Nanobody design against a Streptosporangiaceae anti-sigma regulatory factor

The target, an anti-sigma regulatory factor (Ser/Thr protein kinase): MPSWRMSRYFLGRPASVTEARRFVTVFLGGWPIVPTAELIVSELSTNAIRHSASGRFGGRFAVSIQAEPDRVWLGVVDQGGPHVPAVMHDCAHLDEHDDESGRGLLLVSCLADSWGVSGDVAGRTVWALLKVTPTLAAPATAPVTAMLGVASCR

The starting nanobody: QVQLQESGGGVVGPGGSLRLACAFSGRTFSTYVVAWFRQTPGEERDFVAAINSDGSKTSYGDFVEGRFTITRDNAKNTVNLQMNFLKPEDTADYYCAAFAYGGEFNALEYWGQGTQVTVSS

The predicted pose of the binder on its target:
Amino acid sequence: MPSWRMSRYFLGRPASVTEARRFVTVFLGGWPIVPTAELIVSELSTNAIRHSASGRFGGRFAVSIQAEPDRVWLGVVDQGGPHVPAVMHDCAHLDEHDDESGRGLLLVSCLADSWGVSGDVAGRTVWALLKVTPTLAAPATAPVTAMLGVASCR
Amino acid sequence: QVQLQESGGGVVGPGGSLRLACAFSGRTFSTYVVAWFRQTPGEERDFVAAINSDGSKTSYGDFVEGRFTITRDNAKNTVNLQMNFLKPEDTADYYCAAFAYGGEFNALEYWGQGTQVTVSS
Repeated sequence: MPSWRMSRYFLGRPASVTEARRFVTVFLGGWPIVPTAELIVSELSTNAIRHSASGRFGGRFAVSIQAEPDRVWLGVVDQGGPHVPAVMHDCAHLDEHDDESGRGLLLVSCLADSWGVSGDVAGRTVWALLKVTPTLAAPATAPVTAMLGVASCR
Repeated sequence: QVQLQESGGGVVGPGGSLRLACAFSGRTFSTYVVAWFRQTPGEERDFVAAINSDGSKTSYGDFVEGRFTITRDNAKNTVNLQMNFLKPEDTADYYCAAFAYGGEFNALEYWGQGTQVTVSS
């Protein structure tokens, strides 16, 4: 299947989260999953900055996009560290502990069709898969014979 | 059938300016996102700038720091990269690339052959 891939580095600083969202929006702007993709890349980039070596002086993270006709893969590659990305499964037992990385990954787990983590203390990739189906704009009375992508999540 | 051709590279002194152009031949230029990358020998390609299909949104690499401007002209099927205040660190091969998207159901990627920019001290 035809596809394209795109990856770039960002400095590991808070301002880069906004630029990561712009990067995703520029490349995925015609896709109905753009609002979801923005939220996901924002959470993953924030986690890389706050919870890995990517946020240290001189640190960087990468954002990767792989687009296929019916799906998009988003990945954030960080420079590792002792913190292992994990989802907080049950907020009822947090004992007022505030782990922002776990709350962000919970959001990712709810929004993505699948997600995962690869790598180790030397560097990790946290990724999300968004499945898409091209949406036809249905006319009030007549069938549409051509398909056109429509960016609409809600 | 899509082809991209870069032009406008050359040699310039520090603080100088160059304007790169990317000419797109093929159908449906207005449906493509276009981006510029650069590469120095022995390094991975580095993202410079991107512009979406109607030109309403842009993204720039960190090292650009406001010095470069990407624009497109869908009537002429061209994308330009205006590069100002050039530094020796900007010396690289510059590539344009196009990424098809949206209502076509296929993700397609095309690359130009590159144009050399040299900022000599």

The site spans the target's N-terminal strand, including W4, M6 and R8, and a helix carrying F23, T25, V26 and F27. The binder meets this largely hydrophobic surface with its three CDRs and part of its framework. Numbering is sequential along each chain, and mutations are always in the binder. None of these binders has been made or assayed; all structures and binding effects are predictions.

Trial 1, K57L, is predicted to be beneficial relative to the starting design. In CDR2, lysine rests on target T25, whereas leucine reaches both T25 and V26. A branched, uncharged side chain plausibly suits these methyl-bearing helix residues better. Binder D62 also gains a salt bridge to target R8. This design becomes the current lead.

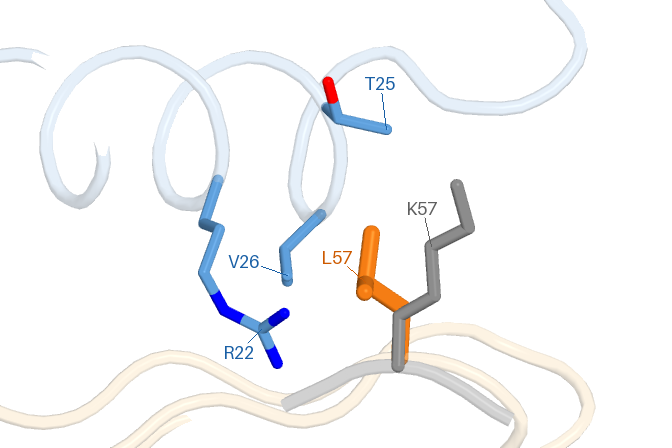
K57L near target R22, T25 and V26, with the old side chain gray, the new one orange and target residues blue. Throughout, dashed lines are the polar contacts of just the one model drawn; the text goes by what most predictions agree on, which may be fewer bonds.

Trial 2, V33A+E109R, is predicted to be neutral. Alanine in CDR1 gives up most of valine's contact with target V26 and F27, while arginine in CDR3 lies against target W4 as glutamate did. The tolerated charge reversal suggests that this contact relies on the side chain's aliphatic stem. Neither mutation is kept.

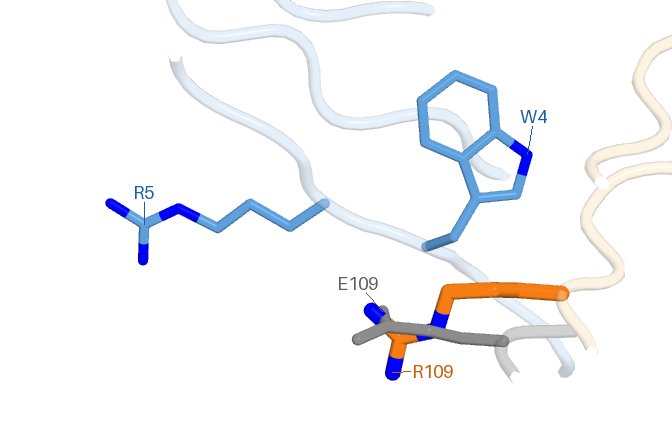
E109R beside target W4 and R5.

Trial 3, N52S+S59M, is expected to give a much weaker binder. In CDR2, the shorter S52 only grazes target V26, and M59 trades serine's hydrogen bond to target R8 for packing against R8 and F23. Binder F47 loses target F23, and binder D62 loses its hold on target L11. Methionine may be crowding the neighboring framework, though the two mutations cannot be separated. Both are dropped.

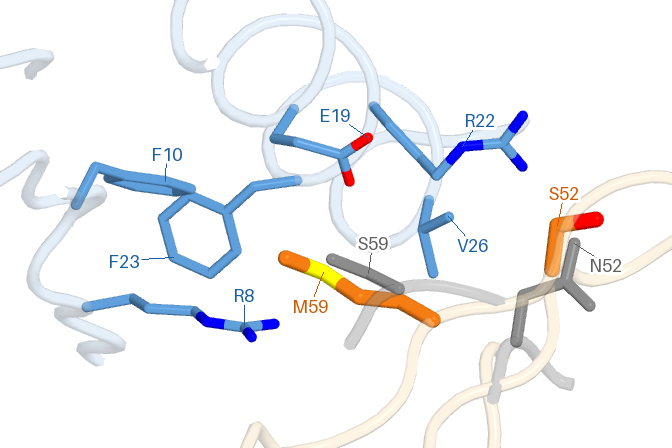
S59M and N52S with target R8, F10, E19, R22, F23 and V26.

In trial 4, F99I+L108Y is predicted to be helpful. Both positions are in CDR3. Isoleucine keeps phenylalanine's contacts with target W4, M6 and F27, and the longer tyrosine adds target P69 to leucine's P2, S3 and W4. Binder E109 gains a hydrogen bond to the backbone of target R5, although binder N52 loses target V26 and binder S59 loses its bond to R8. CDR3 may sit more snugly against the strand. The pair joins the current lead.

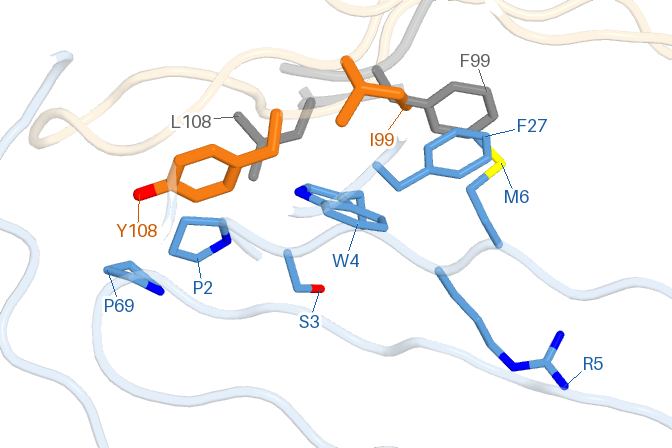
F99I and L108Y with target P2 through M6, F27 and P69.

Trial 5, L57F+I99F, is predicted to be deleterious. F57 touches target T25 and V26, where leucine now touches only T25, and F99 meets the same three target residues as isoleucine. Binder S59 even regains its bond to target R8, so the contacts do not explain the decline. It is consistent with a preference for isoleucine at 99, but F57 could equally be responsible. The current lead stands.

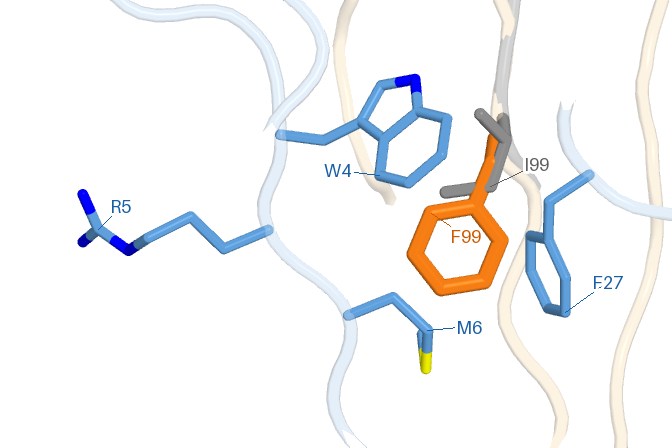
I99F against target W4, R5, M6 and F27.

For trial 6, Y108W, the predicted effect is neutral. Tryptophan retains only target P2 from tyrosine's four partners, and binder Y101 loses a hydrogen bond to the backbone of target G29. These contacts appear to contribute little. Tyrosine stays.

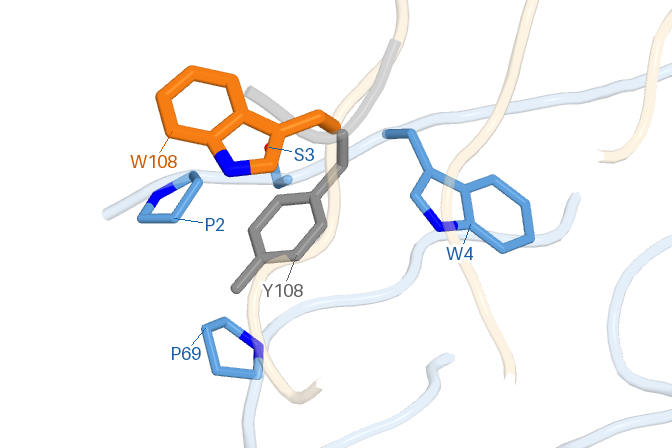
Y108W near target P2, S3, W4 and P69.

Trial 7, A50S+Y108F, is predicted to be very harmful. The complex cannot be modelled reliably, so the new contacts are unknown. In the current lead, A50 of CDR2 lies against target F27, where a hydroxyl could be costly to bury. That seems likelier than harm from removing the hydroxyl at 108, which tolerates tryptophan, but neither mutation is tried alone. Both are discarded.

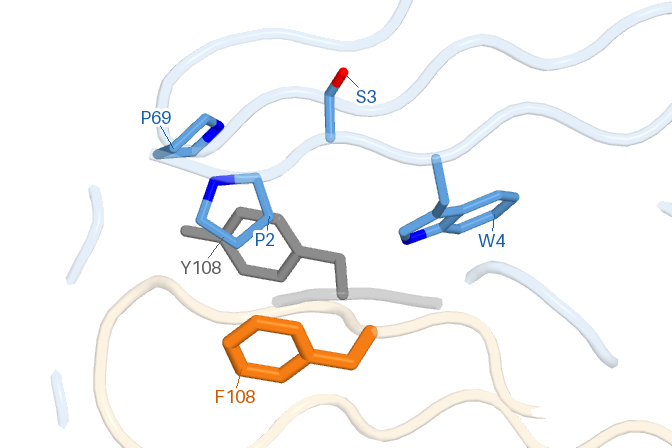
Y108F with target P2, S3, W4 and P69.

The CDR3 pair in trial 8, A100D+Y101F, is predicted to be harmless. Aspartate, like alanine, merely brushes target W4. Phenylalanine keeps target W31 but loses tyrosine's packing on G30 and its hydrogen bonds to the G29 and G30 backbone, while binder A107 picks up target S3. Those bonds seem dispensable. The current lead is unchanged.

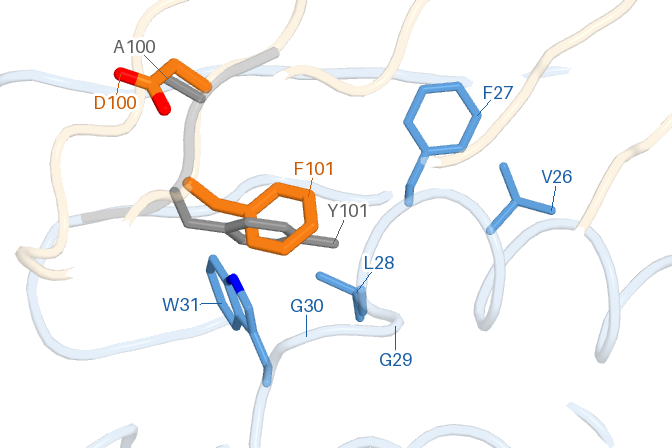
Y101F and A100D beside target V26 through W31.

Trial 9, G102S+Y108N, is expected to bind about as well as the current lead. Serine gives CDR3 a contact with target W31 that glycine lacks. The small, polar N108 hardly reaches target P2, S3 and W4 and misses P69, and binder Y101 loses its bond to target G29. Either the changes offset each other or neither matters much. They are not retained.

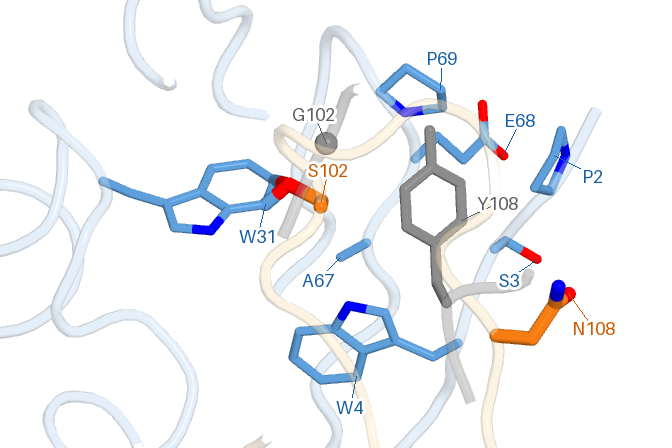
Y108N and G102S with target P2, S3, W4, W31 and A67 through P69.

Trial 10, A50L+I99L, is predicted to be strongly deleterious. No trustworthy binding mode emerges. Both original residues touch target F27, and I99 also meets W4 and M6. Leucine may be too large at 50, or branched in the wrong place at 99. Together with trial 7, this suggests that position 50 needs a side chain that is both small and nonpolar. Neither mutation is carried forward.

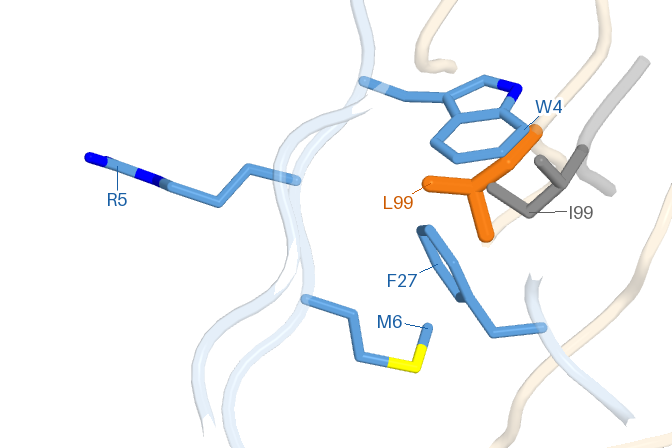
I99L by target W4, R5, M6 and F27.

With A97W+Y108V, trial 11 is expected to be a far weaker binder. At the base of CDR3, alanine just reaches target M6, while tryptophan presses on M6 and F27. Binder I99 loses those same two partners, binder E109 loses its bond to target R5, and V108 makes no lasting contact. Since contacts at 108 appear expendable, the likelier cause is the bulky indole displacing I99. The pair is rejected.

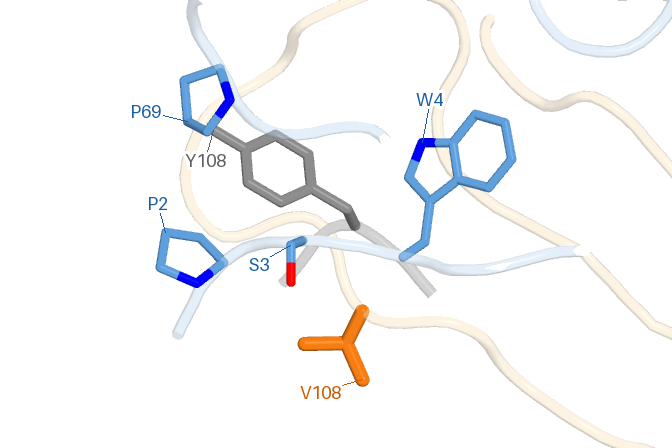
Y108V near target P2, S3, W4 and P69.

Trial 12, V33P+F105Y, is predicted to be beneficial. Proline packs against target F27 as valine does, and its ring may stiffen CDR1. In CDR3, tyrosine reaches target T135, where phenylalanine has no consistent partner. Binder N52 regains target V26 and binder N106 meets target P69, while binder F47 loses target F27 and binder Y101 loses its bond to target G29. Both mutations enter the current lead.

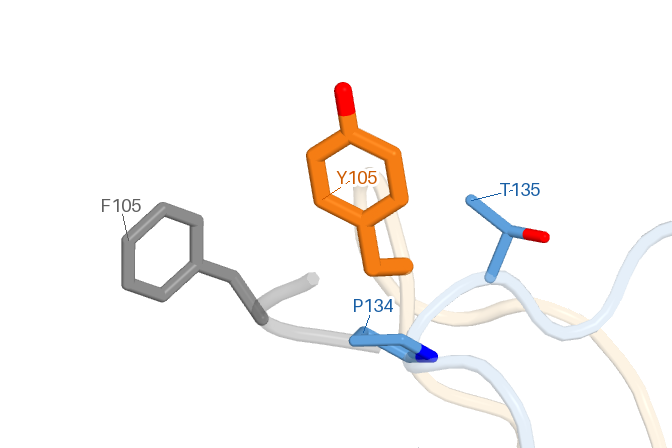
F105Y near target P134 and T135, with the old binder laid onto the new pose.

Trial 13, S59Y+E109Q, is predicted to be severely harmful. The modelled placement is too uncertain to show new contacts. Beforehand, S59 sits lightly against target R8, F23 and V26, and E109 packs on target W4 and bonds to the R5 backbone. Given trial 3 and the earlier tolerance of arginine at 109, bulk at 59 is the main suspect, though glutamine may contribute. Both are dropped.

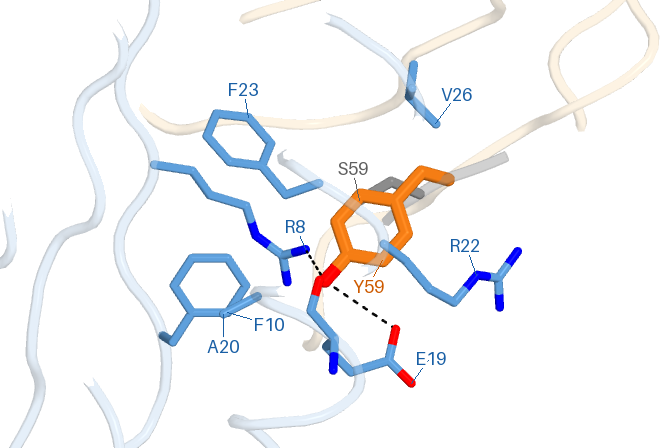
S59Y among target R8, F10, E19, A20, R22, F23 and V26.

Y105G, in trial 14, is predicted to be neutral. Removing the side chain removes the contact with target T135 at no evident cost, which points to V33P as the likelier source of the gain in trial 12. Tyrosine remains in the current lead.

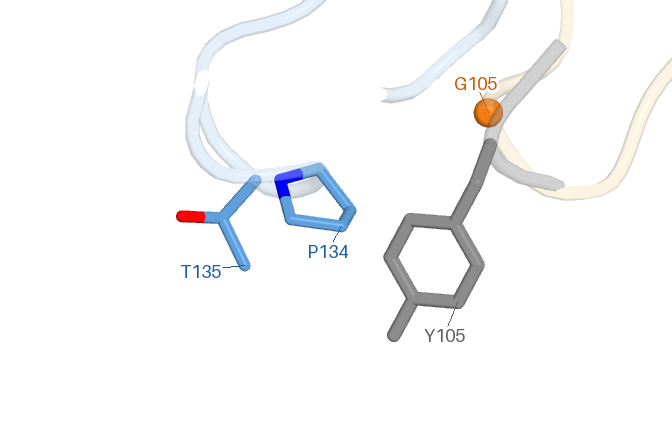
Y105G beside target P134 and T135.

Trial 15, Y108K, is predicted to be harmless. By now tyrosine only skims target S3 and W4, and lysine does the same. Accepting a charge here fits a peripheral, solvent-exposed position. The mutation is not kept.

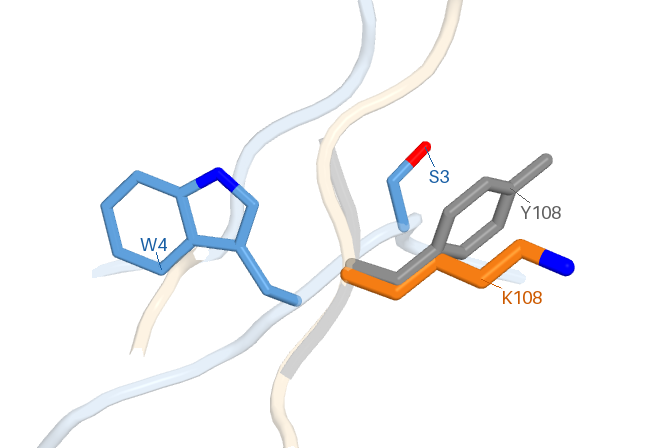
Y108K next to target S3 and W4.

Trial 16, Y101R+N106V, is expected to be neither a stronger nor a weaker binder. Neither tyrosine nor arginine at 101 holds a contact, and valine rests on target P69 as asparagine does. This part of CDR3 appears permissive, and the current lead stays.

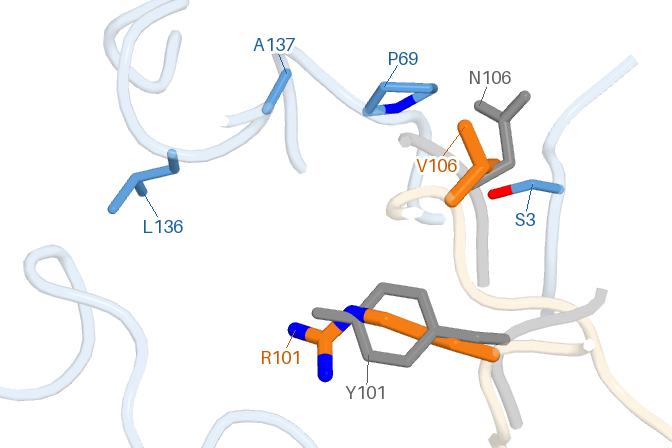
Y101R and N106V with target S3, P69, L136 and A137.

The best design overall comes from trial 12 and carries V33P+K57L+F99I+F105Y+L108Y. It has a confidently modelled interface and is expected to be a much stronger binder than the starting nanobody.

Its sequence: QVQLQESGGGVVGPGGSLRLACAFSGRTFSTYPVAWFRQTPGEERDFVAAINSDGSLTSYGDFVEGRFTITRDNAKNTVNLQMNFLKPEDTADYYCAAIAYGGEYNAYEYWGQGTQVTVSS

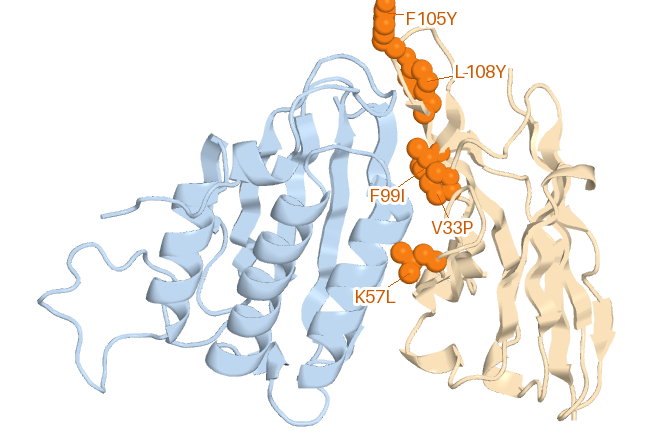
The final complex, with the target pale blue, the binder pale orange and side chains that differ from the start as orange spheres.

The predictions favor compact, nonpolar side chains over the target's hydrophobic patch. Binder P33, A35 and A50 surround target F27, L57 covers target T25 and V26, and N52 adds to the V26 contact. Binder I99 meets target W4 and M6, while framework F37 lies on target M6 and framework F47 on target R8 and F23. Polar anchors border this patch: binder D62 pairs with target R8 and the L11 backbone, the backbones of binder T58 and Y60 bond to target R22 and R8, and binder E109 bonds to the target R5 backbone.

Binder positions 100 to 102, 105, 106 and 108 appear to accept varied chemistry, with no predicted reward for extra contacts alone. The predictions disfavor bulk at binder positions 59 and 97, a larger or polar residue at 50, and phenylalanine at both 57 and 99, although each of these cautions is inferred from paired mutations.